Minibinder variants against a Polypteridae thioredoxin-like protein

Target sequence: MSYMLPHLHNGWQVDQAILSEEDRVVVIRFGHDWDPTCMKMDEVLYNIAEKVKNFAVIYLVDITEVPDFNKMYELYDPCTVMFFFRNKHIMIDLGTGNNNKINWPMEDNQEMIDIVETVYRGARKGRGLVVSPKDYSTKYRY

Starting binder sequence: DDELLERFRNANPEEQLEILVELYERLRERMQAEGGDSPEIREAMRLIRELINAILEAMRSGRFDERREEFREMFEEILRAIERIQ

Predicted complex (target, then binder):
Amino acid sequence: MSYMLPHLHNGWQVDQAILSEEDRVVVIRFGHDWDPTCMKMDEVLYNIAEKVKNFAVIYLVDITEVPDFNKMYELYDPCTVMFFFRNKHIMIDLGTGNNNKINWPMEDNQEMIDIVETVYRGARKGRGLVVSPKDYSTKYRY
Amino acid sequence: DDELLERFRNANPEEQLEILVELYERLRERMQAEGGDSPEIREAMRLIRELINAILEAMRSGRFDERREEFREMFEEILRAIERIQ
């Protein structure tokens, strides 16, 4: 499924993808196409891409090929999904203690759609932090 | 900056989060402009994320007011970290 989504291959391309969208959320999955956690996340991202295309665009980034963001965003997990809107990093309170990223294998298409839509609605209002429609603290809290 | 600290100290939790999110985004933009690798900016951003998480947890548990002094101290640390960037 990962090969079906667009990839960004250097830091310049990542910056340009984030800058290029005036009215859509830029969703970036950082990780590796071969990682089992990423494969699960990428299946969900692939399945929703057409459904969310009016308000989101999805890109994949290999964190070895593009190491530029690893330290800044602490991309030490096998899979990390982050959201950007109009060149702003949009944080989301998931109840997990990680408000800047999703770093577990999301397996439910509708849950991811709801998250992306929530990010979109809040970001359009000028918010840099939104609250997830579902609380994930009971499943993924460390 | 004493004015920013006083504003933060007097703020309700939603306003504290707005201040922190704005500071976070300003630092992120600065790191992009400087070529993306500043340990001082990364540390300030990390501290901001940590405080945002703590405030969100306090709001969920209903314990914001009892932790207000802790949050003020964490914010002072953030301001000191930002000063070191220069």
């Amino acid at each position: 499924m990962s090969y079906m989504l667009p990839h960004l291959h250097n830091g310049w391309q990542v910056d340009q993808a984030i800058l290029s969208e005036e009215d859509r959320v830029v969703v970036i999955r950082f990780g590796h196409d071969w990682d089992p956690t990423c494969m699960k996340m990428d299946e969900v991202l692939y399945n929703i891409a057409e459904k969310v295309k009016n308000f989101a665009v999805i890109y994949l980034v290999d964190i070895t090929e593009v190491p530029d963001f690893n330290k800044m965003y602490e991309l030490y997990d096998p899979c990390t999904v982050m959201f950007f809107f109009r060149n702003k990093h949009i944080m989301i309170d998931l109840g997990t203690g990680n408000n800047n990223k999703i770093n577990w294998p999301m397996e439910d298409n509708q849950e991811m759609i709801d998250i992306v839509e929530t990010v979109y609605r809040g970001a359009r209002k000028g918010r840099g932090l939104v609250v997830s429609p579902k609380d994930y603290s009971t499943k993924y809290r460390y | 900056d004493d004015e920013l600290l006083e504003r933060f100290r007097n703020a309700n939790p939603e306003e504290q989060l707005e201040i922190l999110v704005e500071l976070y985004e300003r630092l992120r933009e600065r790191m992009q402009a400087e070529g993306g690798d500043s340990p001082e900016i990364r540390e300030a951003m990390r501290l901001i994320r940590e405080l945002i998480n703590a405030i969100l947890e306090a709001m969920r548990s209903g314990r914001f007011d009892e932790r207000r002094e802790e949050f003020r101290e964490m914010f002072e640390e953030i301001l000191r970290a930002i000063e070191r960037i220069q």

All structures and outcomes here are computed predictions, with no binding measurements behind them.

The first mutant is Ile52Ala + Asn53Pro, in the binder's third helix. Ile52 rests against target Met91, while Asn53 hydrogen-bonds to target Asn99 and the Gly97 backbone. It ranks far lower than the starting design, which remains the running best. Ala52 makes no lasting contact, and Pro53 lies against Asn99 without either bond. Lost hydrophobic contact and a helix strained by proline could both contribute.

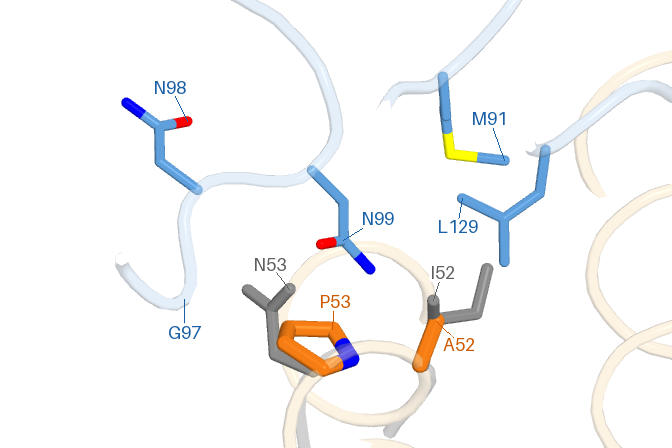
Ile52Ala + Asn53Pro near target Met91, Gly97 and Asn99, with old side chains gray, new ones orange and target residues blue. In every panel, a dashed line is a polar contact in that particular model; the description keeps to bonds found in a majority of the models.

Next comes Arg28Tyr + Arg42Trp. Arg28, in the binder's second helix, touches target Tyr73 and Lys88 and hydrogen-bonds to the Asn87 backbone. Arg42, in the third, touches target Met72 and the like-charged Lys71. The pair ranks far lower. Trp42 keeps both neighbors and Tyr28 gains several, but the Asn87 bond disappears, as does the bond from binder Glu25 to the target His89 backbone. The extra ring contacts apparently cannot replace these bonds.

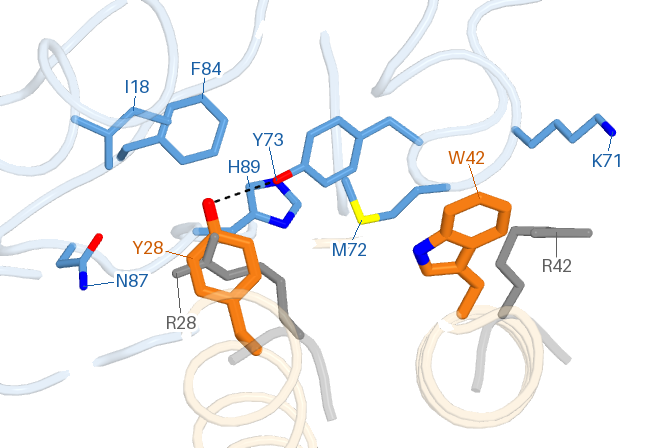
Arg28Tyr + Arg42Trp with target Lys71, Met72, Tyr73, Asn87 and His89.

Val21Ala + Gln32Arg alters the second helix, where Val21 meets target Gly128 and Leu129 and Gln32 hydrogen-bonds to target Asp15. This mutant ranks higher and becomes the running best. Ala21 keeps only Gly128, while Arg32 forms salt bridges with Asp15 and Asp68 and lies along Phe69 and Met72. Binder Asp37 also pairs with target Lys71. Arginine's reach to two acids is a plausible cause, though neither replacement is tried alone.

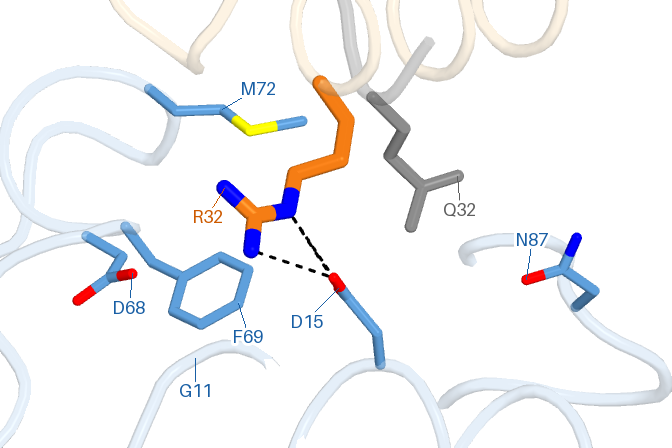
Gln32Arg with target Asp15, Asp68, Phe69 and Met72.

In Arg28Asp + Leu56Val, the outgoing arginine touches target His89 and hydrogen-bonds to Tyr73 and the Asn87 backbone. Leu56, in the third helix, sits against target Asp93. The result ranks far lower. Val56 still meets Asp93, but Asp28 retains only the Tyr73 bond, and binder Glu25 again loses its backbone bond. Aspartate is probably too short to fill in for arginine, although valine may share the cost.

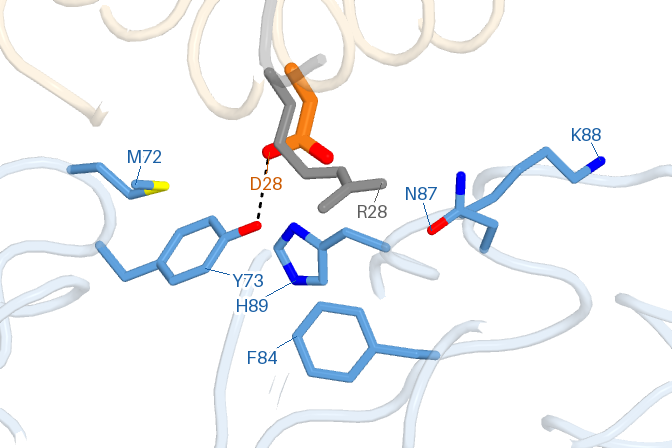
Arg28Asp with target Tyr73, Asn87 and His89.

Arg28Met replaces that arginine alone, with its links to target Tyr73, Asn87 and His89. It ranks far lower. The binder docks differently, placing Met28 against target Asp33 and Trp34. Methionine is long but cannot donate side-chain hydrogen bonds, which suggests that arginine's polar tip helps fix the binder's position.

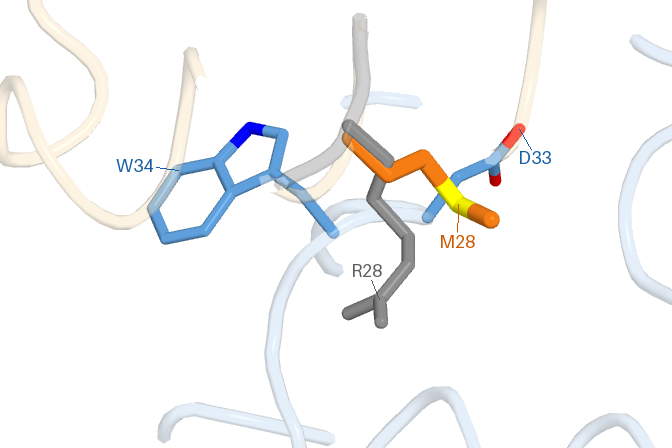
Arg28Met near target Asp33 and Trp34, with the binder models superimposed.

Leu17Phe + Arg28Asn changes the same arginine along with a second-helix leucine that contacts target Leu129. This combination ranks far lower. The binder again settles in another orientation, with Phe17 against target Arg121 and Asn28 just grazing Leu129. Losing Arg28 could be enough to explain this, so the effect of phenylalanine remains unknown.

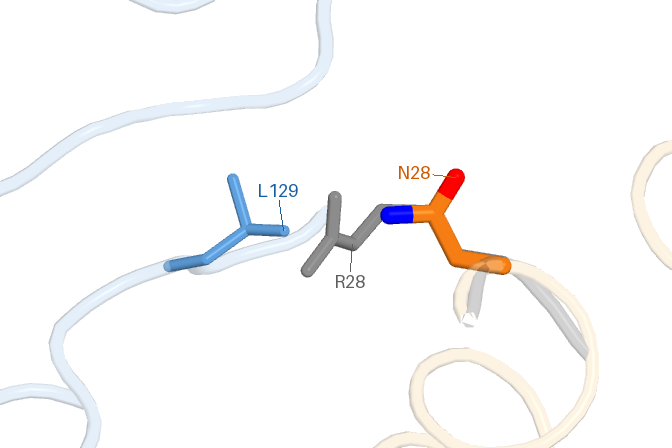
Arg28Asn near target Leu129, with the binder models superimposed.

Glu29Asp + Arg42Lys involves two marginal contacts: Glu29, in the second helix, brushes target Asn87, and Arg42 now only skims Lys71, Met72 and Glu74. The mutant ranks lower. Asp29 stays marginal, Lys42 touches Glu74 and bonds to the Lys71 backbone, and binder Ile52 loses a contact with target Leu129. These small shifts offer no clear explanation.

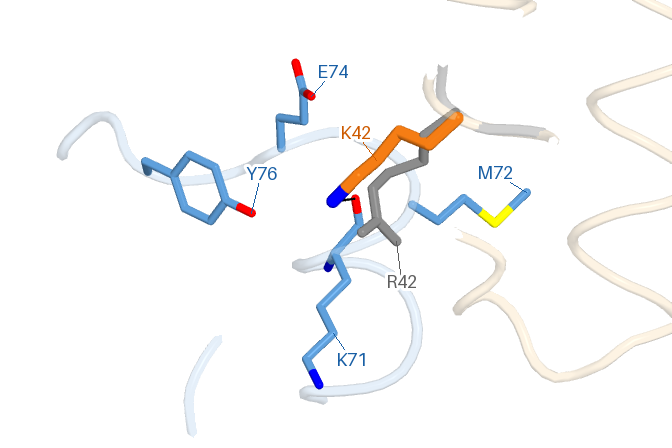
Arg42Lys with target Lys71, Met72 and Glu74.

Glu43Gln removes a third-helix charge that has no consistent target partner. The ranking is essentially unchanged, and the replacement is not kept. Gln43 also stays clear of the target, which probably explains the tolerance, although binder Arg46 gains a salt bridge with target Glu74.

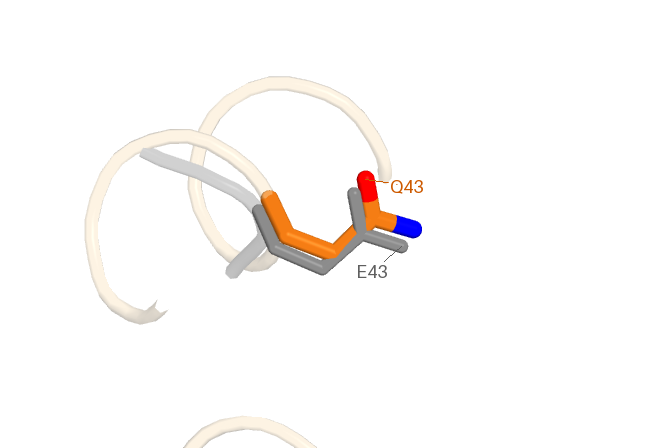
Glu43Gln, with no target residue close enough to be drawn.

Glu25Asn + Arg60Lys follows. Glu25, in the second helix, leans on target Lys88 and bonds to the His89 backbone, while Arg60, in the third, forms a salt bridge with target Asp93. Ranking higher, this mutant takes over as the running best. Asn25 and Lys60 preserve all of these interactions, so the contacts do not reveal why it improves or which replacement is responsible.

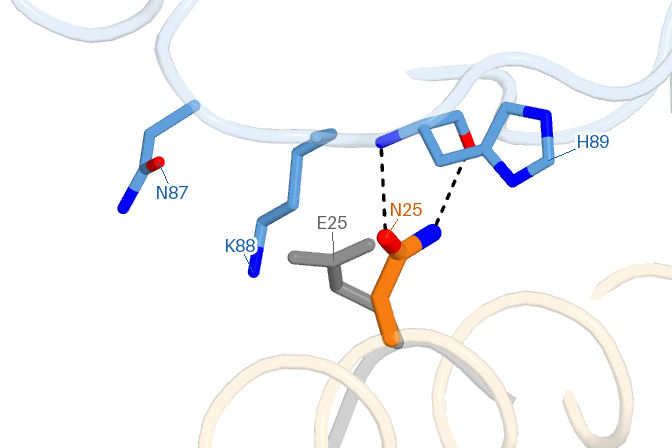
Glu25Asn with target Asn87, Lys88 and His89.

Glu18Gln changes a second-helix residue that makes no stable contact with the target. It ranks level with the running best and is set aside. Gln18 reaches target Arg127 and bonds to the backbones of Gly128 and Leu129, but binder Asp37 loses its salt bridge with target Lys71. The gains and the loss may cancel.

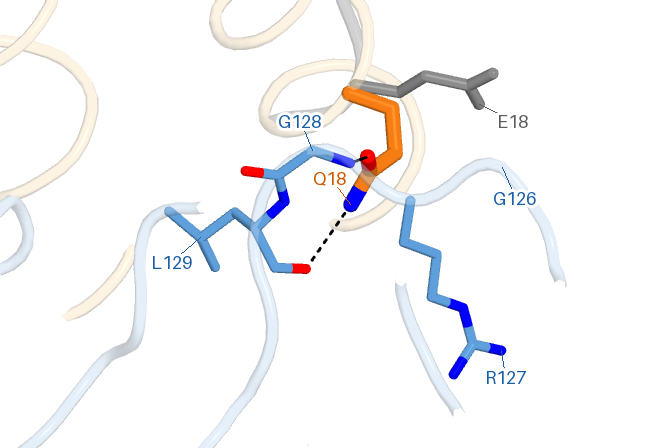
Glu18Gln with target Arg127, Gly128 and Leu129.

In Arg28Lys + Arg49Met, Arg28 starts out bonded to target Tyr73 and Asn87 and touching Phe84 and His89. Arg49, in the third helix, pairs with target Glu74 and touches Asn100. The double replacement ranks far lower. Lys28 bonds to His89 instead of its former partners, Met49 meets only Asn99, and binder Arg32 loses its bridge to target Asp68. Positive charge alone seems insufficient at position 28, though Met49 may also contribute.

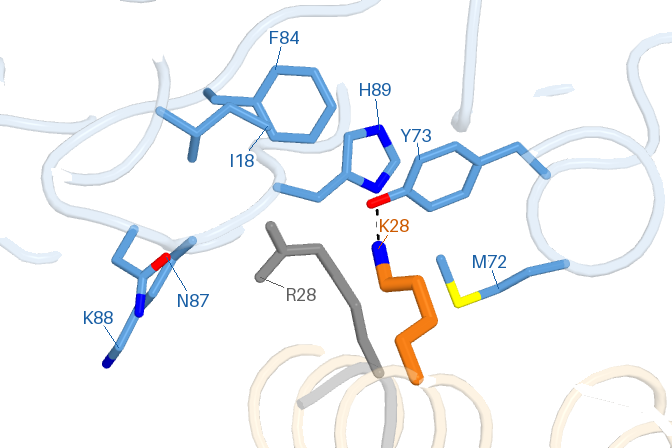
Arg28Lys with target Tyr73, Phe84, Asn87 and His89.

Arg49Glu reverses the charge of the residue that bridges to target Glu74 and touches Asn100. It ranks higher, giving a new running best. Glu49 hydrogen-bonds to Asn100 despite lying near the like-charged Glu74. Meanwhile binder Arg42 gains contact with Glu74 and a bond to the Met72 backbone. The new bonds may outweigh the repulsion, and the old salt bridge is evidently dispensable.

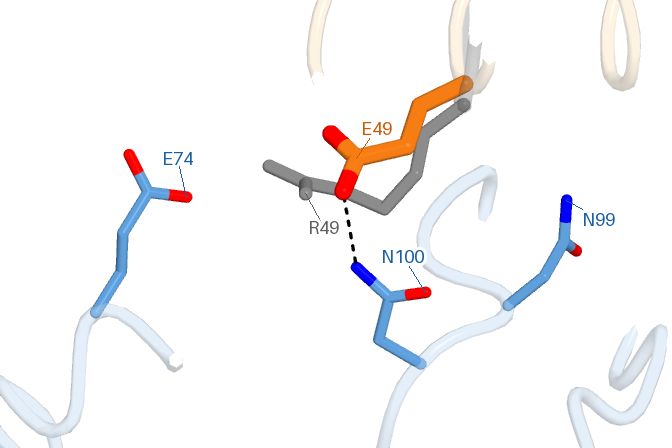
Arg49Glu with target Glu74, Asn99 and Asn100.

Asn25Asp puts a charge on the residue lying against target Lys88 and bonded to the His89 backbone. The two designs rank about equally, so asparagine stays. Asp25 keeps both interactions, while binder Tyr24 switches its hydrogen bond from target His89 to Asn100. Preserving the backbone bond seems to matter more than charge here.

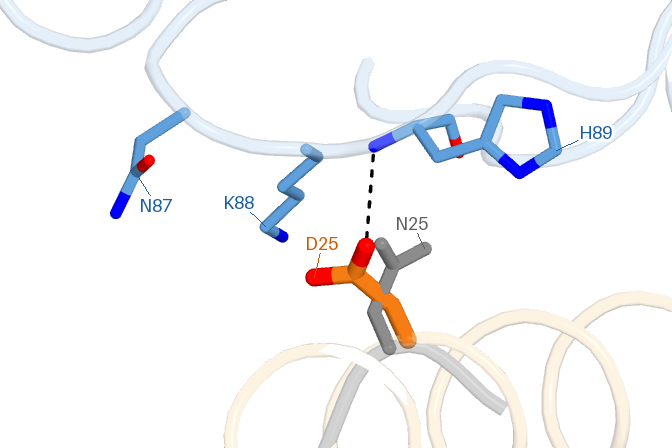
Asn25Asp with target Asn87, Lys88 and His89.

Arg32Tyr + Asn53Leu replaces two polar residues. Arg32 bridges target Asp15 and Asp68, bonds to the Gly11 backbone and touches Phe69 and Met72. Asn53 bonds to target Gly97 and Asn99. This mutant ranks lower. Tyr32 keeps the hydrophobic contacts and hydrogen-bonds to Asp15 but cannot form salt bridges, and Leu53 merely touches Gly97. Lost polar pairing at either site could account for the drop.

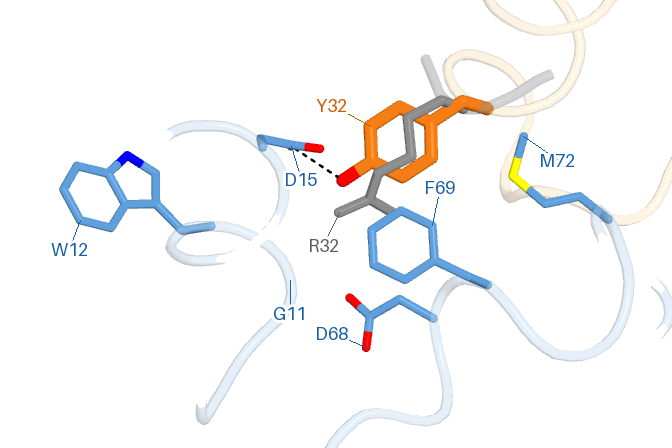
Arg32Tyr with target Gly11, Asp15, Asp68, Phe69 and Met72.

Gly36Val + Ile52Glu changes a binder loop glycine lying lightly against target Asp68, Lys71 and Met72, together with the isoleucine on target Met91. It ranks far lower. The prediction finds no reliable placement for the binder, so new contacts cannot be assigned. A charge beside Met91 may be unfavorable, and valine could restrict a loop that needs glycine's flexibility.

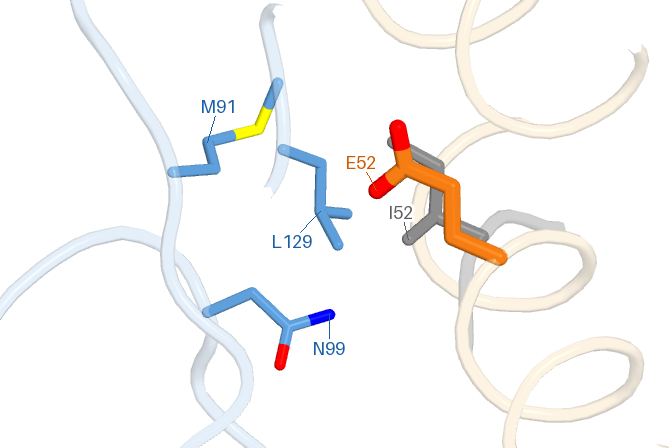
Ile52Glu near target Met91, Asn99 and Leu129.

Ala21Lys + Ile52His replaces the binder residues touching target Gly128 and Met91, respectively. The pair ranks far lower. Here too the binder's placement is too uncertain to interpret. Lysine may crowd the target's loop, and the more polar histidine may suit Met91 poorly.

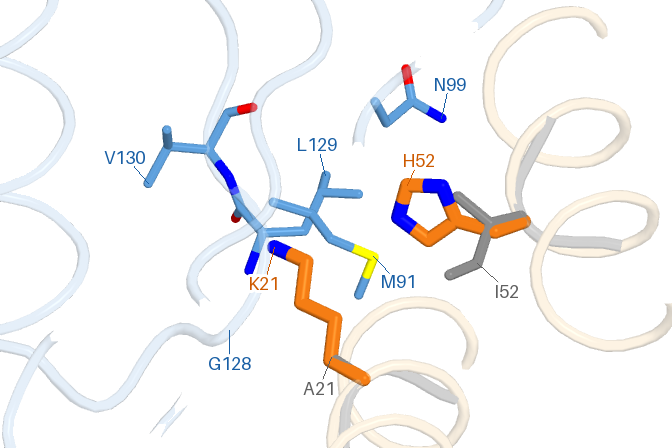
Ala21Lys + Ile52His overlaid on the earlier design's pose, near target Met91, Gly128 and Leu129.

The best design overall carries Val21Ala + Glu25Asn + Gln32Arg + Arg49Glu + Arg60Lys. It ranks far higher than the starting design, and its interface is predicted with confidence.

Final binder sequence: DDELLERFRNANPEEQLEILAELYNRLRERMRAEGGDSPEIREAMRLIEELINAILEAMKSGRFDERREEFREMFEEILRAIERIQ

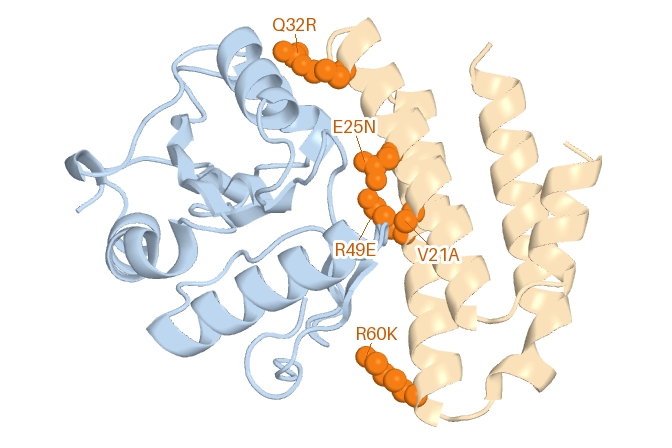
The whole final complex, with the target pale blue, the binder pale orange and side chains that differ from the start as orange spheres.

The predictions favor a binder whose second and third helices combine well-placed polar groups with hydrophobic contacts. The clearest preference is for arginine at binder position 28, bonded to target Tyr73 and the Asn87 backbone. Every mutant lacking it ranks far lower, although only methionine is tried alone. Arginine also appears well suited to position 32, facing target Asp15 and Asp68. Position 25 takes asparagine or aspartate at the target's His89 backbone, and position 49 does better with glutamate bonded to target Asn100 than with arginine.

Paired replacements give weaker support for a small residue at 21 beside target Gly128, isoleucine at 52 against Met91, asparagine at 53 for Gly97 and Asn99, and a positive side chain at 60 for Asp93. Binder Leu17 and Leu56, against target Leu129, and Tyr24, against His89 and Met91, complete the main hydrophobic contacts. The predictions argue against replacing Arg28 and, more tentatively, against putting proline in the third helix, shrinking Ile52 or making it polar, and trading hydrogen bonds or salt bridges for bulk.